# Tuning a nanobody against a DUF4279 protein

The starting design is a nanobody that sits on its target, a DUF4279 domain-containing protein from Bacteroidales, through its CDR2 and CDR3 loops and a stretch of framework. All structures and outcomes here come from a structural model, so they are plausible predictions that no experiment has checked.

Target sequence: MKKYIYNLQISCSAEEQLDEVSKLLRIEPTKRIGNIWCLEVEETESDEYFDFVDYFLSILEGKFALLELIGVAKSDINIWFLYQYEGQCNIEFSANDLKLLGTSGVRLCISCWPSG

Starting nanobody: QVQLVETGGGLVQAGGSLRLSCAASGRPISSLAVAWFRQAPGTEREFVALIFGRSATIYADSVKGRFVISRDNDKNMAYLQMNSLKSEDTAIYYCGAVEKLPSTRALSPDGYDYWGQGTQVTVSS

Predicted structure:
Amino acid sequence: MKKYIYNLQISCSAEEQLDEVSKLLRIEPTKRIGNIWCLEVEETESDEYFDFVDYFLSILEGKFALLELIGVAKSDINIWFLYQYEGQCNIEFSANDLKLLGTSGVRLCISCWPSG
Amino acid sequence: QVQLVETGGGLVQAGGSLRLSCAASGRPISSLAVAWFRQAPGTEREFVALIFGRSATIYADSVKGRFVISRDNDKNMAYLQMNSLKSEDTAIYYCGAVEKLPSTRALSPDGYDYWGQGTQVTVSS
């Protein structure tokens, strides 16, 4: 079965920053991995994956300067696409999403593995 | 105007399973983001699970791997399948919905415009 996991991950240097990030973004993380603030979205029954680039960047919109004030640089922010594939590992990004990522300066990370 | 009605609550032994239902009327459930929240006595409503868009889901860490949210568009229903229930899952469970999910506040009660009246889940040891 194809499985898609989409993470917004923000690496903090101290536990206090995790709470500050939640307040600034007005959303709680779905999990904390040490000092990493993580919002996780999952999808299992689609041939097309969720537009996680647009979704996660909309949460960050207008917040980069404020994040920097609390000690979170753009280099601390990663968008993860975790893909359990069947058959071929085919991955597509729209031109608009690639433009949004490039303009934002946020890193996209991809990890994929076969089911079974 | 959207109306939501929860059913399926009850008393269940720890380790057991229960399926909650949320019947929607007024709009197609496929056009709604639907979430479950829960509230234990003396606390605020706590996020449990959300389904939105085509099939994207978000789970609270405390229920991940045990609970499954789903929608049935033909029946205009959302569901919360709760497995491996624990005493700390005891609460009133609320179904919330919104037409356009704000990217922030998606895990807060503030992000939802429509609510059911809740259904009690009690997990005994």

Numbering runs sequentially along each chain, not by an antibody scheme. Residues belong to the binder unless marked as the target's.

In CDR2, Phe52, Ala56 and Ile58 cover a hydrophobic patch made of target Leu39, Val41 and Phe50. Thr57 pairs its backbone with that of target Glu42, Ser55 hydrogen-bonds to target Glu43, and Arg54 forms a salt bridge with target Glu48. In the framework, Asp61 makes a backbone hydrogen bond with target Thr30, and Lys64 pairs with target Glu40 and Glu42. In CDR3, Ser103 meets target Tyr55 and Ser58 on a helix, while Leu107 rests against target Ile27.

## 1. Position 108

What happens with threonine in place of Ser108?

Prediction: The mutant ranks worse than the starting design, which remains the incumbent, the best design so far. Neither side chain at this CDR3 position keeps a steady contact with the target, so the contacts do not explain the loss.

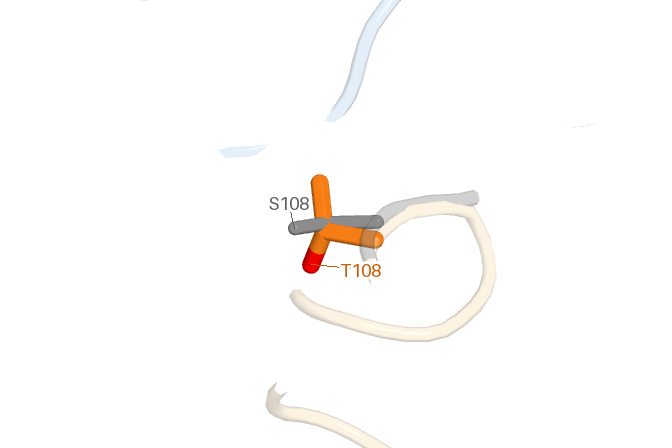
Threonine (orange) in place of Ser108 (gray), with no target residue (blue in other close-ups) near enough to be drawn. These views use one predicted model apiece and draw its polar contacts as dashes; only those that persist from model to model count as bonds in the text.

## 2. Positions 52, 55 and 103

How does a mutant fare with leucine in place of Phe52, aspartate in place of Ser55 and threonine in place of Ser103?

Prediction: It ranks far worse, and the model cannot place it reliably. The mutations disturb packing against target Val41, Phe50 and Tyr55 and hydrogen bonds to target Glu43 and Ser58. Aspartate might also repel that glutamate, but no single mutation can be blamed.

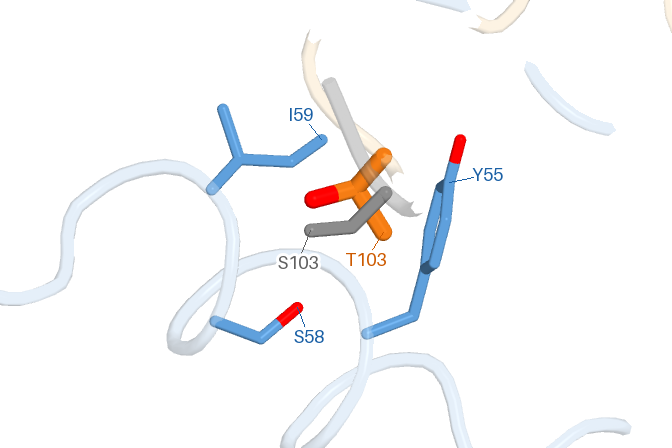
Threonine in place of Ser103, overlaid on the incumbent's pose beside target Tyr55, Ser58 and Ile59.

## 3. Position 103

What does leucine in place of Ser103 do?

Prediction: This mutant ranks worse than the incumbent. Serine lies against target Tyr55 and hydrogen-bonds to target Ser58, whereas leucine touches both without that bond. Its bulk may fit poorly against the helix.

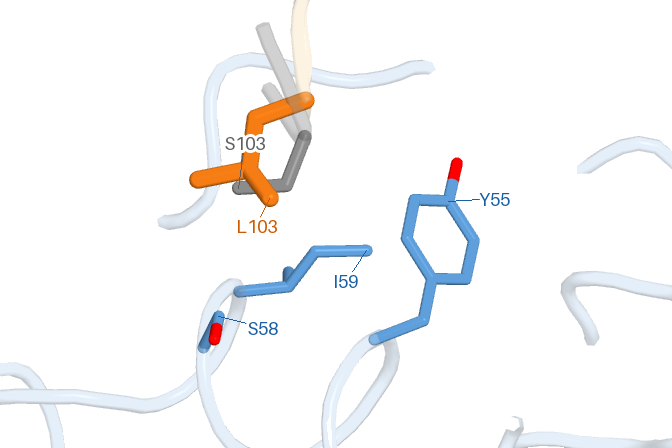
Leucine in place of Ser103, with target Tyr55, Ser58 and Ile59.

## 4. Position 106

Where does serine in place of Ala106 leave the design?

Prediction: It ranks about the same, and the mutation is not kept. In CDR3, alanine only grazes target Ile27 and Tyr55. Serine adds a hydrogen bond to that tyrosine, and binder Ile58 also settles against it, yet the added contacts bring no clear gain.

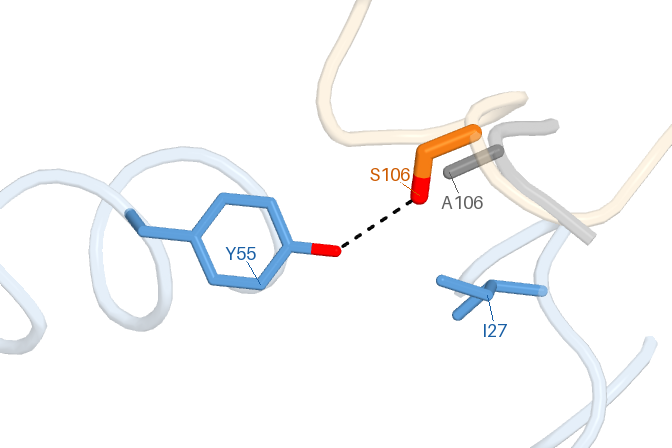
Serine in place of Ala106, with target Ile27 and Tyr55.

## 5. Positions 59, 104 and 106

What follows from valine in place of Tyr59, valine in place of Thr104 and leucine in place of Ala106?

Prediction: The combination ranks far worse. All three original residues make only glancing contact: Tyr59 with target Thr30 and Glu42, Thr104 with target Leu25, Arg26 and Ile59, and Ala106 with target Ile27 and Tyr55. The mutant has no dependable pose, leaving the cause unresolved, but light contact need not mean room for a hydrophobic replacement.

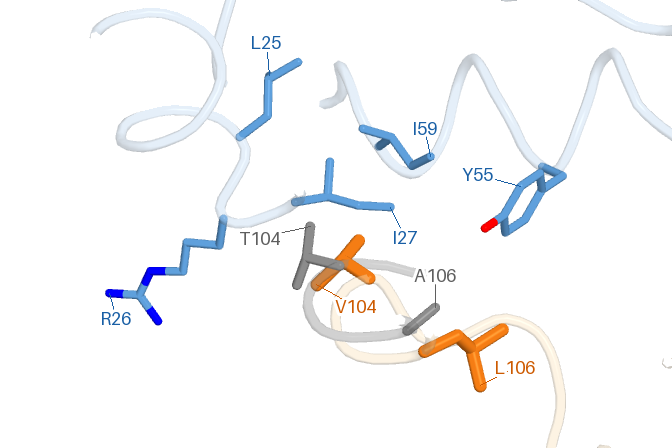
Valine in place of Thr104 and leucine in place of Ala106, with target Leu25, Arg26, Ile27, Tyr55 and Ile59.

## 6. Position 107

How does phenylalanine in place of Leu107 compare with the incumbent?

Prediction: It ranks far worse. Leucine nestles against Ile27 in a target loop, whereas the mutant's placement is uncertain. Both side chains are hydrophobic, so the larger, rigid ring is a likely problem.

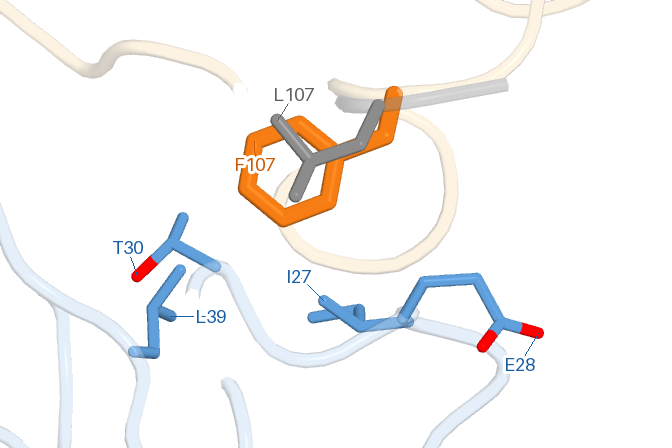
Phenylalanine in place of Leu107, with target Ile27, Glu28, Thr30 and Leu39.

## 7. Position 56

What is the effect of phenylalanine in place of Ala56?

Prediction: The design ranks far worse and has no convincing position on the target. Alanine's methyl group meets target Phe50, between two CDR2 residues that hydrogen-bond to a target strand. A large ring could push this segment away.

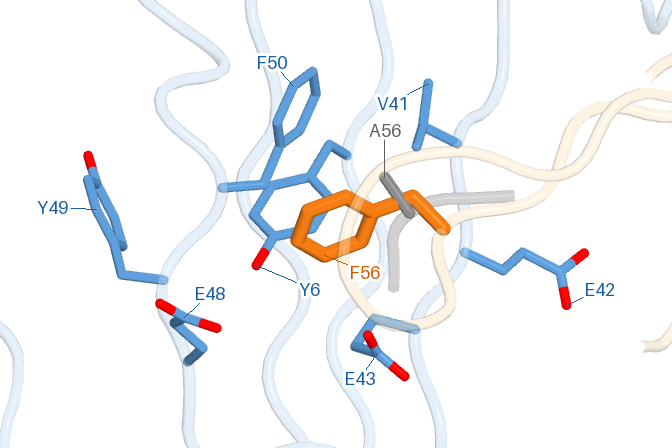
Phenylalanine in place of Ala56, with target residues including Val41, Glu43 and Phe50.

## 8. Position 54

How does the design respond to asparagine in place of Arg54?

Prediction: The mutant ranks far worse. Asparagine touches target Glu48 and Phe50 and hydrogen-bonds to the backbone of target Tyr49, but arginine's salt bridge is gone. Phe52 also loses target Val41, and Ser55 its bond to target Glu43. A short, neutral side chain may seat CDR2 less well on this acidic surface.

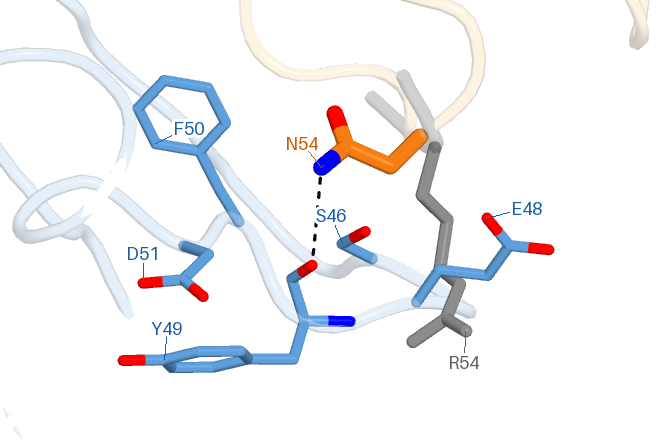
Asparagine in place of Arg54, with target residues including Glu48, Tyr49 and Phe50.

## 9. Positions 57, 104 and 107

What comes of aspartate in place of Thr57, leucine in place of Thr104 and tryptophan in place of Leu107?

Prediction: Together they rank far worse, with no trustworthy pose. Aspartate brings negative charge to the backbone pairing with target Glu42, leucine enlarges a residue in faint contact, and tryptophan may crowd target Ile27. Their effects cannot be separated.

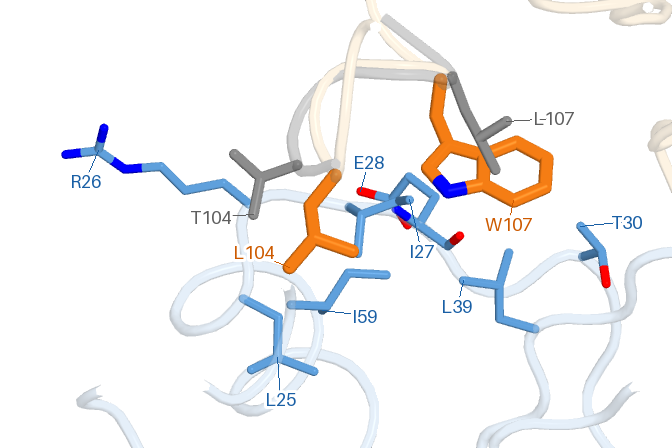
Tryptophan in place of Leu107 and leucine in place of Thr104, overlaid on the incumbent's pose near target Leu25, Ile27, Leu39 and Ile59.

## 10. Position 56

How does tyrosine in place of Ala56 fare?

Prediction: It ranks far worse. Alanine's contact with target Phe50 gives way to an uncertain arrangement, as it does with phenylalanine. The two results suggest too little space for a ring, with or without a hydroxyl.

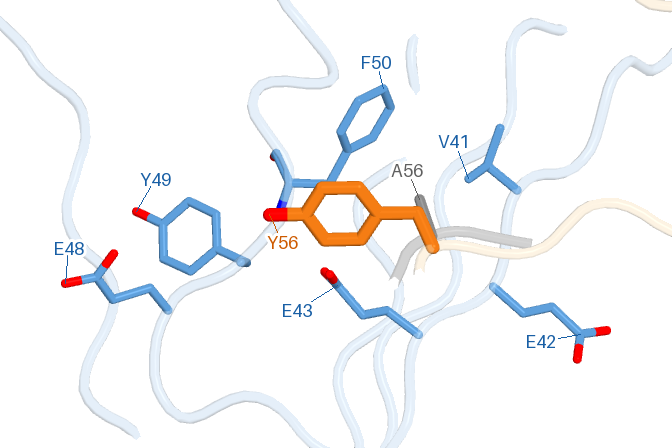
Tyrosine in place of Ala56, overlaid on the incumbent's pose near target Val41, Glu43 and Phe50.

## 11. Position 107

What happens with tyrosine in place of Leu107?

Prediction: This mutant ranks far worse, so the starting design is still the incumbent. The model finds no reliable replacement for leucine's contact with target Ile27. Aromatic bulk again seems the likeliest cause.

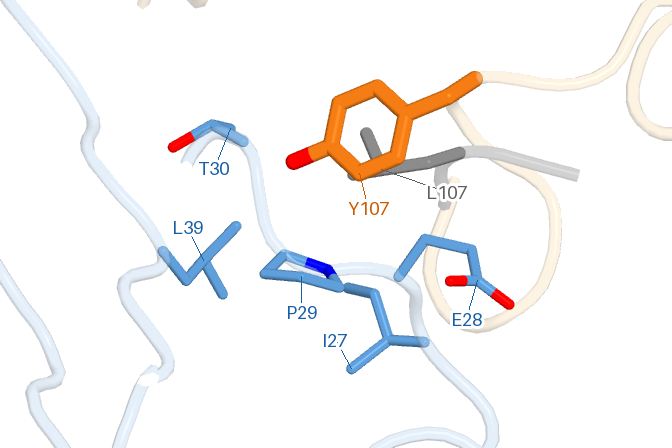
Tyrosine in place of Leu107, with target Ile27, Glu28, Pro29, Thr30 and Leu39.

## 12. Positions 31, 54 and 106

Where does a mutant rank with lysine in place of Ser31, lysine in place of Arg54 and serine in place of Ala106?

Prediction: It ranks better and becomes the incumbent, carrying all three mutations forward. Position 31, in CDR1, has no steady target contact before or after. Lys54 stays positive but only brushes target Glu43 and Ser46, giving up the salt bridge to target Glu48. Ser106 hydrogen-bonds to target Tyr55, as it does alone with no clear benefit. The contacts therefore leave the gain unexplained.

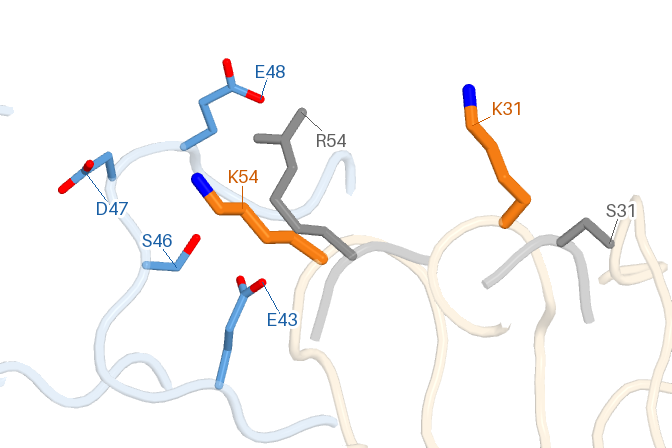
Lysine in place of both Arg54 and Ser31, with target Glu43, Ser46, Asp47 and Glu48.

## 13. Positions 52, 56 and 104

What results from leucine in place of Phe52, serine in place of Ala56 and aspartate in place of Thr104?

Prediction: Against the new incumbent, the mutant ranks far worse. Leu52 keeps target Phe50 but loses target Val41, Asp104 remains peripheral, and Ser103 loses its bond to target Ser58. Ser56 retains target Phe50 and adds a hydrogen bond to target Glu43, while Lys54 and Ser106 gain packing. Thinner cover of the hydrophobic patch may outweigh these additions, though no mutation is isolated.

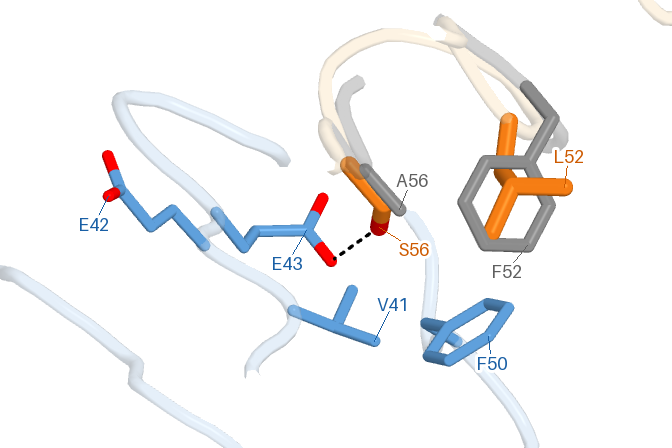
Serine in place of Ala56 and leucine in place of Phe52, with target Val41, Glu42, Glu43 and Phe50.

## 14. Position 103

What does alanine in place of Ser103 do?

Prediction: The mutant ranks better and takes over as incumbent. Alanine gives up the hydrogen bond to target Ser58 but stays against target Tyr55, which Ser106 now also packs against. Since leucine ranks worse here, a small side chain appears to matter more than that bond.

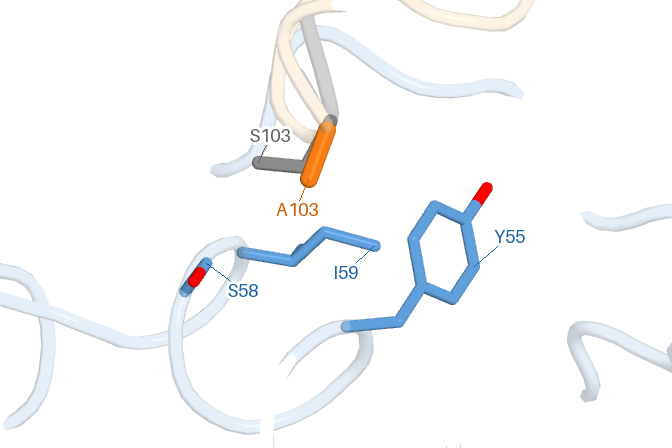
Alanine in place of Ser103, with target Tyr55, Ser58 and Ile59.

## 15. Position 59

How does arginine in place of Tyr59 compare with the incumbent?

Prediction: It ranks better, and the mutation is kept. Tyrosine merely skims target Thr30 and Glu42, whereas arginine reaches from CDR2 to form a salt bridge with that glutamate. Ile58 gains contact with target Thr30 and Lys64 bonds to its backbone, although Leu107 loses its packing against target Ile27. Matching the acidic strand's charge plausibly drives the gain.

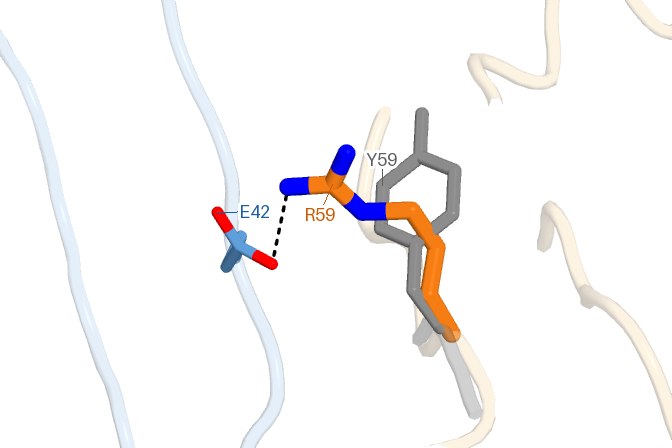
Arginine in place of Tyr59, with target Glu42.

## 16. Positions 56, 103 and 106

What follows from serine in place of Ala56, methionine in place of Ala103 and arginine in place of Ser106?

Prediction: This mutant ranks far worse, and the incumbent stands. Before mutation, Ala56 meets target Phe50 and Glu43, while Ala103 and Ser106 lie against target Tyr55. Afterward, no pose is reliable. Two long side chains may crowd the tyrosine, but serine could also contribute.

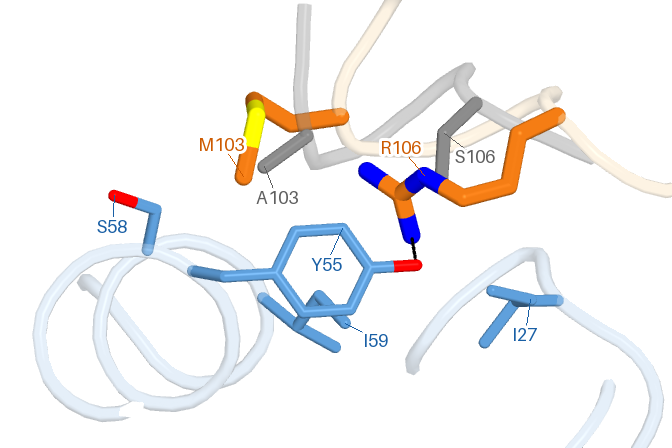
Methionine in place of Ala103 and arginine in place of Ser106, with target Ile27, Tyr55, Ser58 and Ile59.

## The resulting design

The best design is mutant 15, which carries Lys31, Lys54, Arg59, Ala103 and Ser106. It ranks far better than the start, and its interface is modelled with confidence, including a salt bridge from Lys54 to target Glu48.

Final nanobody: QVQLVETGGGLVQAGGSLRLSCAASGRPISKLAVAWFRQAPGTEREFVALIFGKSATIRADSVKGRFVISRDNDKNMAYLQMNSLKSEDTAIYYCGAVEKLPATRSLSPDGYDYWGQGTQVTVSS

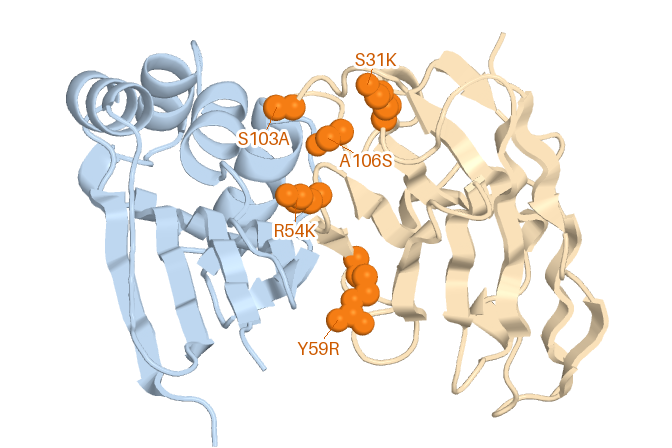
The final complex, with the target pale blue, the binder pale orange and side chains that differ from the start as orange spheres.

## What this target wants

The predictions favor an interface built on CDR2. Aromatic Phe52, small Ala56 and aliphatic Ile58 cover the target's hydrophobic patch, while Ser55 and the backbone around Thr57 hydrogen-bond to its strand. Long, positive side chains at binder positions 54, 59 and 64 complement target Glu48, Glu42 and Glu40, respectively. Against target Tyr55, small CDR3 residues are preferred: alanine at 103, and serine or alanine at 106.

The predictions argue against aromatic rings at 56 and 107, asparagine at 54, leucine at 103 and threonine at 108. Leucine at 52 and bulk at 106 are also suspect, though they appear only in combinations. Overall, fitting the available space and complementing the target's negative charge seem to count for more than adding hydrogen bonds.